# Designing a minibinder against an Aquimarina stress-response A/B barrel protein

The target is a stress-response A/B barrel domain-containing protein from Aquimarina, possibly a single domain of it.

Target sequence: MIKGKLIHTVFFWLNNPDNDKERKTFEQGVSRLLNECEHITSSHLGTPAKTTKRPVIDTSYTYCIVVTFESIKEHDLYQEDPIHLKFIEENKNLWKKVQIYDSSSL

Starting binder sequence: QQMTPEEQQEAREMYENMSPEEKAEIRRILQAYIPFLERLRRRAGRLSRRERRREAAAALAALIGGNPKAALYMRYLQSQ

Every structure and binding effect here is computed rather than measured, so read each as a prediction.

## The binder's C-terminal end

The first mutation, p.Gln80Phe, changes the binder's last residue. The starting design has no reliable placement on the target, so Gln80 has no assignable contacts. Predicted affinity after the mutation is improved. Phe80 rests against target Ile88 and Val98, probably giving the terminal loop a hydrophobic anchor. This variant becomes the parent sequence, the best design so far, on which the next mutation is made.

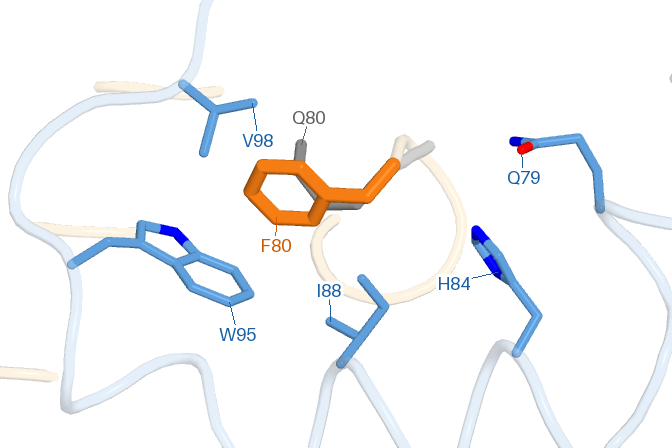
Close-up of p.Gln80Phe, with the old side chain gray, the new one orange, and target residues including Ile88, Trp95 and Val98 blue. In every panel, a dashed line is a polar contact in that particular model; the discussion ignores those that don't recur across predictions.

In binder helix 4, p.Leu77Trp replaces a leucine lying against target Leu85, Ile88 and Lys92. Placed in the parent sequence, it shifts predicted binding very unfavorably and is discarded. The binder no longer docks convincingly, which suggests that the indole is too bulky for this site.

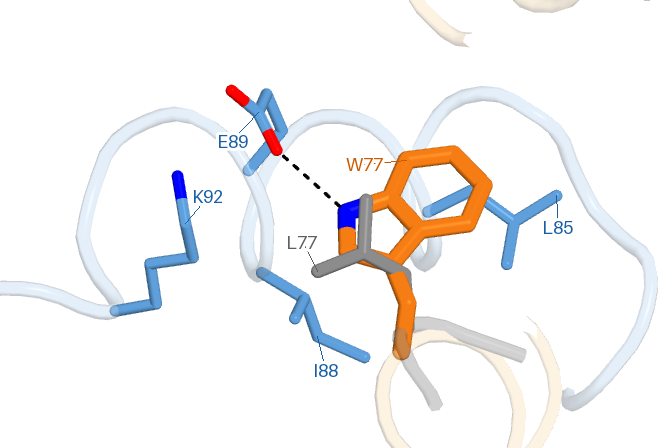
Binder p.Leu77Trp beside target Leu85, Ile88, Glu89 and Lys92.

The mutation p.Leu77Gln offers the same target residues a polar amide instead of leucine. In silico, affinity declines relative to the parent sequence, so leucine stays. Gln77 still touches target Leu85 and Ile88 and hydrogen-bonds to Glu89 and the Leu85 backbone, while binder Glu38 gains a salt bridge to target Lys86. These bonds may not repay the cost of stripping water from the amide.

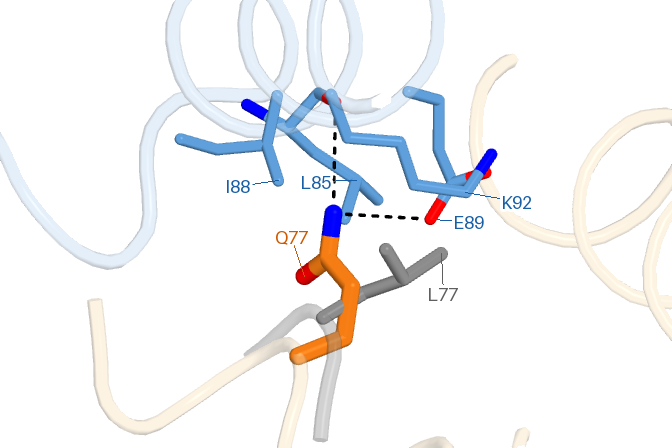
Binder p.Leu77Gln with target Leu85, Ile88, Glu89 and Lys92.

## Around target Leu85 and Glu80

In binder helix 2, p.Leu30Phe enlarges a residue that contacts target Leu85 and Glu89. If this mutation were made, binding would probably be much improved. Phe30 keeps both partners and reaches target Lys86, plausibly because a broad ring covers more of this helical surface. Binder Ile34 also gains contact with target Pro82, and binder Arg41 and Arg52 engage target Leu77. Phe30 joins Phe80 in the parent sequence.

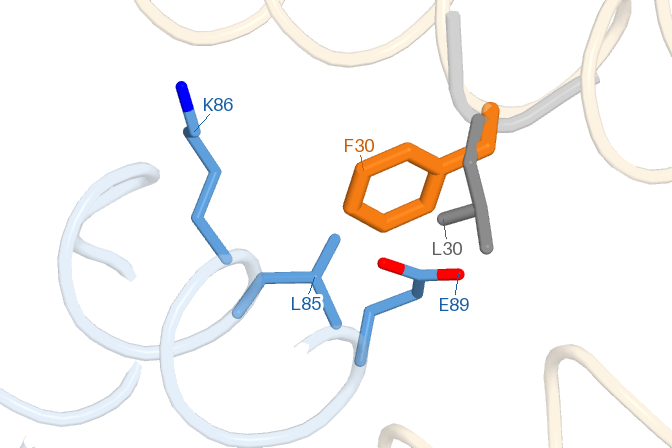
Binder p.Leu30Phe with target Leu85, Lys86 and Glu89.

Binder Leu77 now touches target Leu85, Ile88, Glu89 and Lys92, and p.Leu77Met swaps it for an unbranched chain. Computed affinity is greatly reduced, and the mutation is dropped. Met77 misses target Leu85, and binder Phe30 loses target Lys86. Methionine is also hydrophobic, so leucine's branched shape seems to matter.

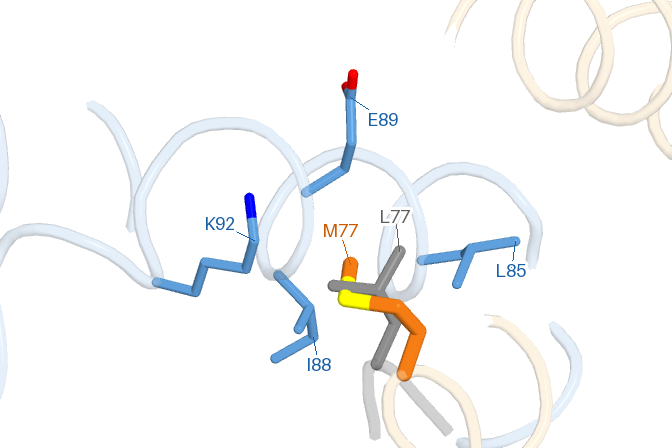
Target Leu85, Ile88, Glu89 and Lys92 around binder p.Leu77Met.

In binder helix 3, p.Arg52Lys alters an arginine that leans on target Leu77 and forms a salt bridge with Glu80. It shifts modeled binding sharply for the worse, so arginine remains. Lys52 finds no lasting partner, although binder Arg49 and Arg53 pick up target Leu77 and Glu80, respectively. Charge alone apparently cannot replace arginine's reach and flat guanidinium group.

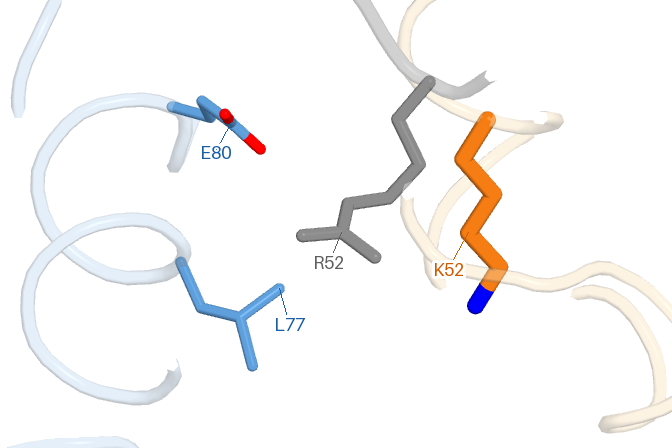
Binder p.Arg52Lys near target Leu77 and Glu80.

The mutation p.Phe30Ile removes the binder ring spanning target Leu85, Lys86 and Glu89. In silico, affinity falls below that of the parent sequence, which keeps Phe30. Ile30 reaches only Glu89, and binder Ile34 loses target Pro82 and Leu85. The shorter, beta-branched side chain probably seats helix 2 less well.

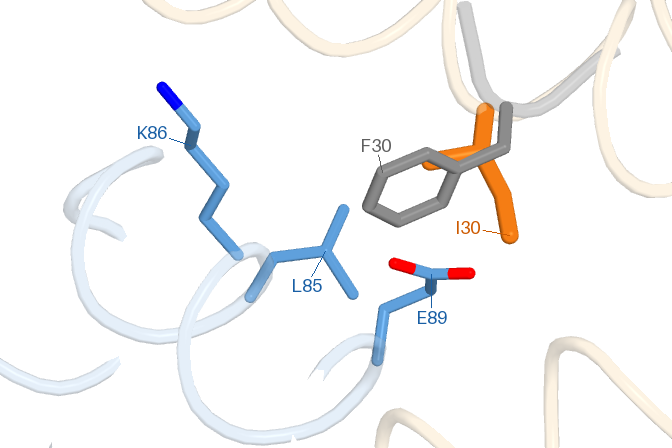
Binder p.Phe30Ile beside target Leu85, Lys86 and Glu89.

## Target Lys92 and the neighboring nonpolar surface

Binder Tyr76, in helix 4, lies against target Lys92, and p.Tyr76Trp widens its ring system. With this mutation, binding would be expected to improve. Trp76 keeps the contact, and binder Tyr15 now meets Lys92 too. Lysine has a long hydrocarbon stem below its charge, which the indole may cover more fully. Trp76 is carried forward.

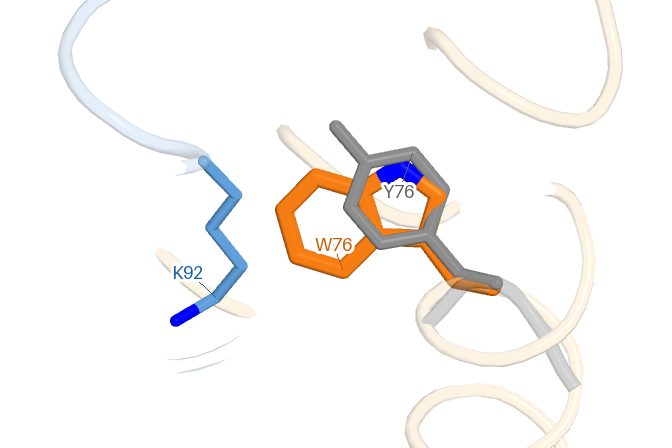
Binder p.Tyr76Trp and target Lys92.

The reversion p.Phe80Gln replaces the terminal ring, which now contacts target Ile88, Trp95 and Val98. Predicted affinity is much reduced, and Phe80 stays. Gln80 retains only Ile88. Binder Tyr33 and Arg52 also lose contacts, while binder Arg53 gains salt bridges to target Asp76 and Glu80. This supports the idea that a hydrophobic terminus helps position the whole binder.

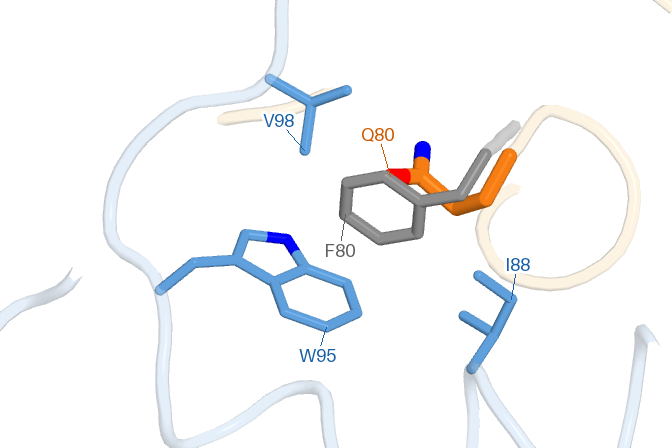
Binder p.Phe80Gln with target Ile88, Trp95 and Val98.

In helix 2, p.Ile34Trp enlarges a binder residue nestled against target Pro82, Leu85 and Lys86. In the parent sequence, it shifts computed binding very unfavorably and is not kept. Trp34 touches only Lys86, binder Arg41 loses target Asp81, and binder Arg52 loses target Leu77. The extra bulk may hold the neighboring surfaces apart.

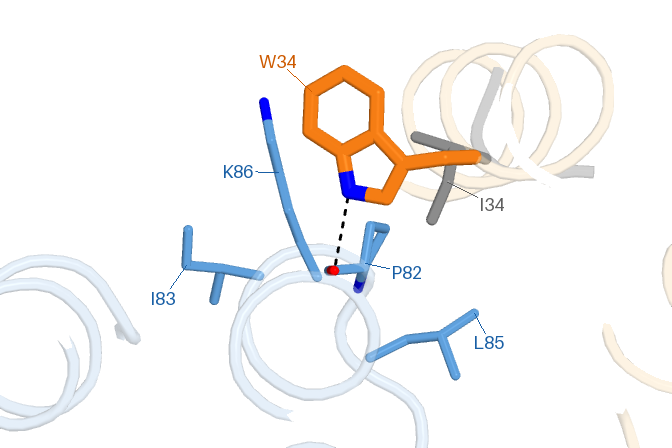
Binder p.Ile34Trp near target Pro82, Ile83, Leu85 and Lys86.

The mutation p.Trp76Ala trims the binder side chain covering target Lys92 to a methyl group. In silico, affinity declines steeply, so Trp76 is retained. Ala76 makes no persistent contact, and binder Tyr15 also leaves Lys92. Gains elsewhere, including a hydrogen bond from binder Tyr73 to target Glu89, apparently cannot replace the aromatic cover.

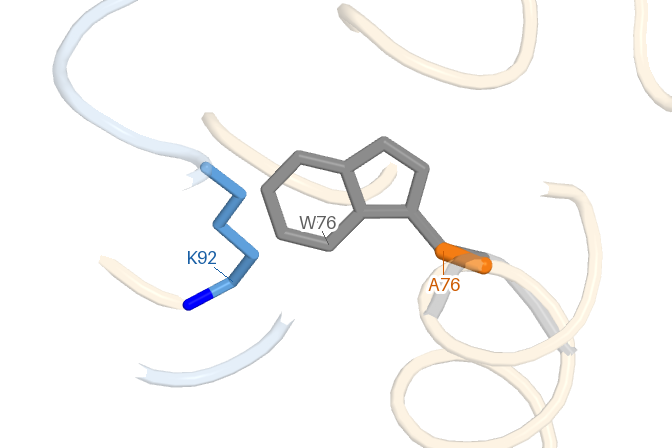
Binder p.Trp76Ala beside target Lys92.

## Hydrogen bonds and charged groups

In binder helix 1, p.Arg12Ala replaces an arginine that hydrogen-bonds to the backbone of target Lys92 and Trp95. If it were made, binding would probably be compromised, so the parent sequence stands. Ala12 has no stable contact with the target. The likely cost is the lost backbone bonding, which a methyl group cannot supply.

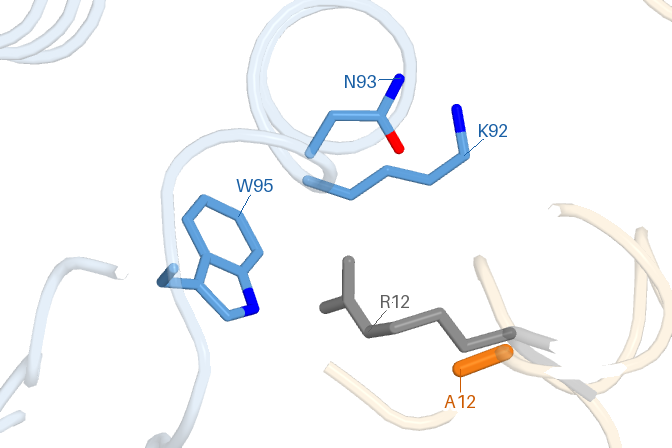
Binder p.Arg12Ala with target Lys92, Asn93 and Trp95.

In binder helix 2, p.Arg41Lys changes a residue that hydrogen-bonds to the target Leu77 backbone and sits against target Asp81 in a salt bridge. Predicted affinity is essentially unchanged, and the parent sequence keeps arginine. Lys41 preserves the Asp81 interactions but not the backbone bond, suggesting that positive charge is the main requirement here.

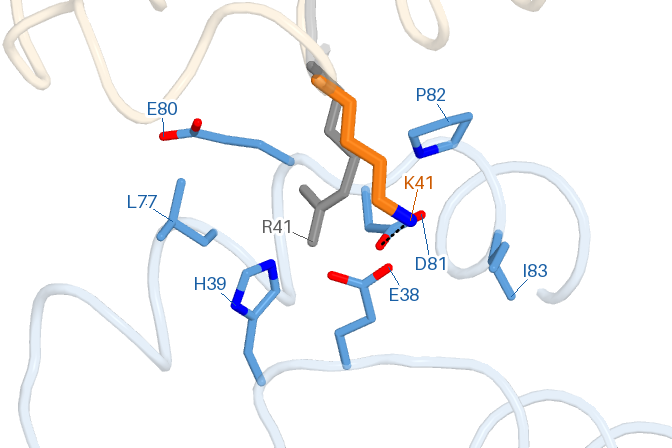
Binder p.Arg41Lys among target residues including Leu77, Glu80, Asp81 and Pro82.

The mutation p.Arg12Phe puts a ring where arginine bonds to the backbone of target Lys92 and Trp95. It moves modeled binding far in the unfavorable direction and is set aside. Phe12 only grazes target Lys92 and Asn93. Among other rearrangements, binder Arg52 loses its partners and binder Leu77 loses target Lys92. Bulk seems no substitute for hydrogen-bond donors.

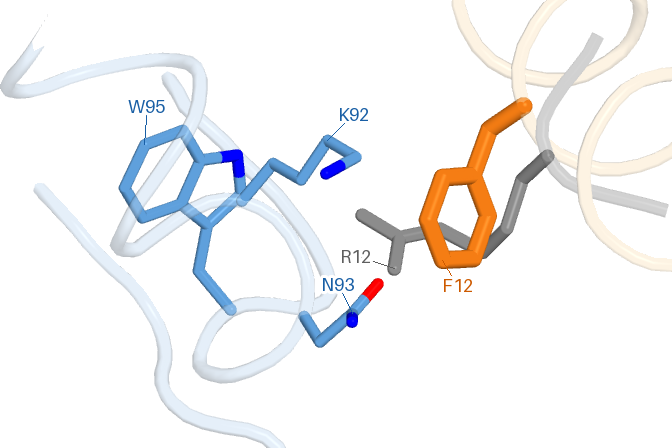
Target Lys92, Asn93 and Trp95 near binder p.Arg12Phe.

Binder Tyr73, in helix 4, lies against target Lys92 and hydrogen-bonds to it; p.Tyr73Asp offers that lysine a negative charge. In silico, affinity drops far below that of the parent sequence, and Tyr73 stays. No dependable binding arrangement emerges. Aspartate may be too short, and it lacks a ring to lay against the lysine's stem.

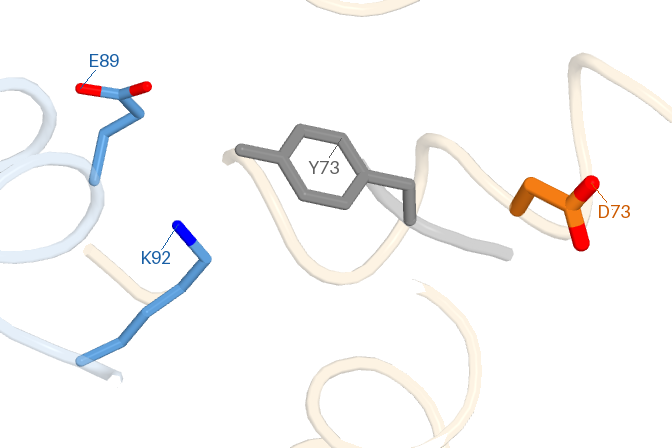
The p.Tyr73Asp variant overlaid on the parent sequence's pose, with target Glu89 and Lys92.

## Along the target helix from Pro82

In binder helix 2, p.Tyr33Trp exchanges the aromatic residue touching target Leu85. With this mutation, binding would be expected to weaken, so tyrosine remains. Trp33 still meets Leu85, and that contact alone does not explain the result. Although salt bridges form elsewhere, binder Arg52 loses its partners and binder Arg12 loses the target Lys92 backbone, perhaps because the binder shifts.

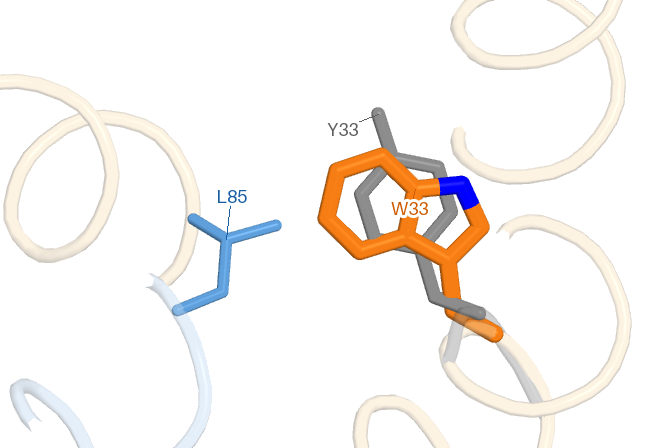
Binder p.Tyr33Trp and target Leu85.

The mutation p.Leu77Phe places a ring where the binder's leucine meets target Leu85, Ile88, Glu89 and Lys92. Computed affinity is severely reduced, and leucine is kept. As with tryptophan, the binder cannot be placed with confidence, suggesting that the site does not accommodate a rigid ring.

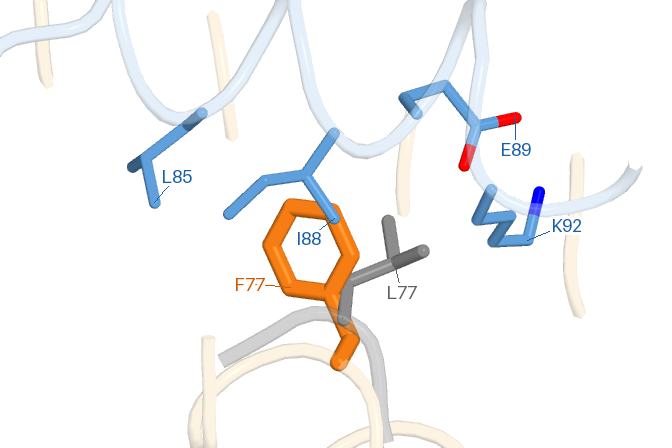
Binder p.Leu77Phe among target Leu85, Ile88, Glu89 and Lys92.

With p.Phe30His, a smaller, polar ring replaces the one against target Leu85, Lys86 and Glu89. Placed in the parent sequence, it shifts predicted binding strongly for the worse and is rejected. His30 touches the same residues, so the contacts give no explanation. One possibility is that imidazole costs more to bury than phenyl.

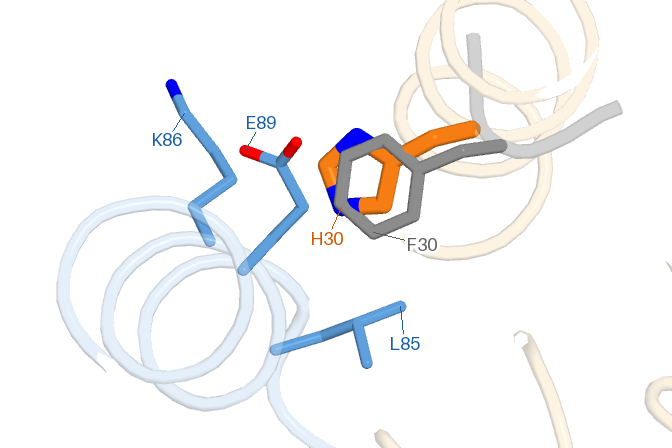
Binder p.Phe30His with target Leu85, Lys86 and Glu89.

In binder helix 2, p.Leu37Trp enlarges a leucine resting on target Pro82. In silico, affinity declines greatly relative to the parent sequence, which keeps Leu37. Trp37 still touches Pro82, but binder Glu38 no longer does, and binder Arg12 loses its bonds to the target backbone. Despite new contacts elsewhere, the larger ring may tilt the binder out of position.

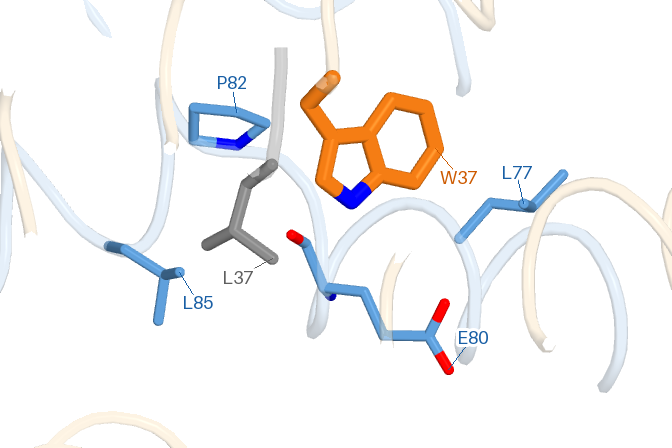
Binder p.Leu37Trp near target Leu77, Glu80, Pro82 and Leu85.

## The interface as a whole

The best design combines p.Gln80Phe, p.Leu30Phe and p.Tyr76Trp. It is predicted to bind far better than the starting design, with a confidently modeled interface.

Final binder sequence: QQMTPEEQQEAREMYENMSPEEKAEIRRIFQAYIPFLERLRRRAGRLSRRERRREAAAALAALIGGNPKAALYMRWLQSF

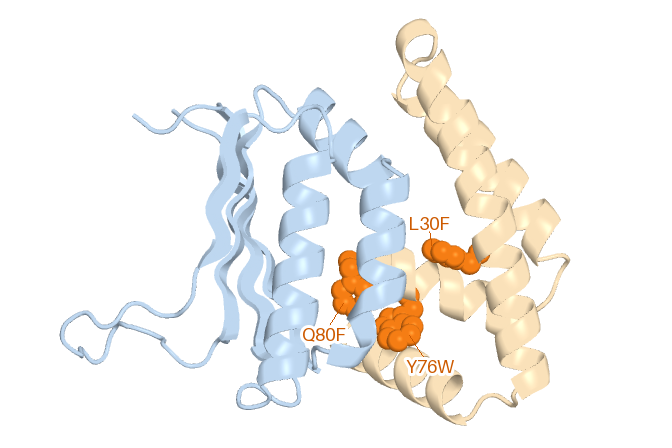
The final complex, with the target pale blue, the binder pale orange, and side chains that differ from the start as orange spheres.

The predictions favor closely fitted nonpolar cover along the target helix from Pro82 to Lys92. On the binder, that means phenylalanine at 30, leucine at 77, and moderately sized aliphatic residues at 34 and 37, supported by Tyr33. Binder Tyr73 and Trp76, joined by Tyr15, give target Lys92 aromatic surroundings, while binder Phe80 covers target Ile88, Trp95 and Val98.

Around this core, the models favor long, basic side chains. Binder Arg12 donates hydrogen bonds to the target backbone, and binder Arg49, Arg52 and Arg41 pair with target Asp76, Glu80 and Asp81, respectively. Lysine serves about as well at 41, but not at 52.

The predictions argue against tryptophan at binder positions 33, 34 and 37, any of the tested replacements for binder Leu77 or Arg12, and smaller or more polar residues at 30, 73, 76 and 80. They favor preserving the fit of this core, even over variants that add hydrogen bonds or salt bridges.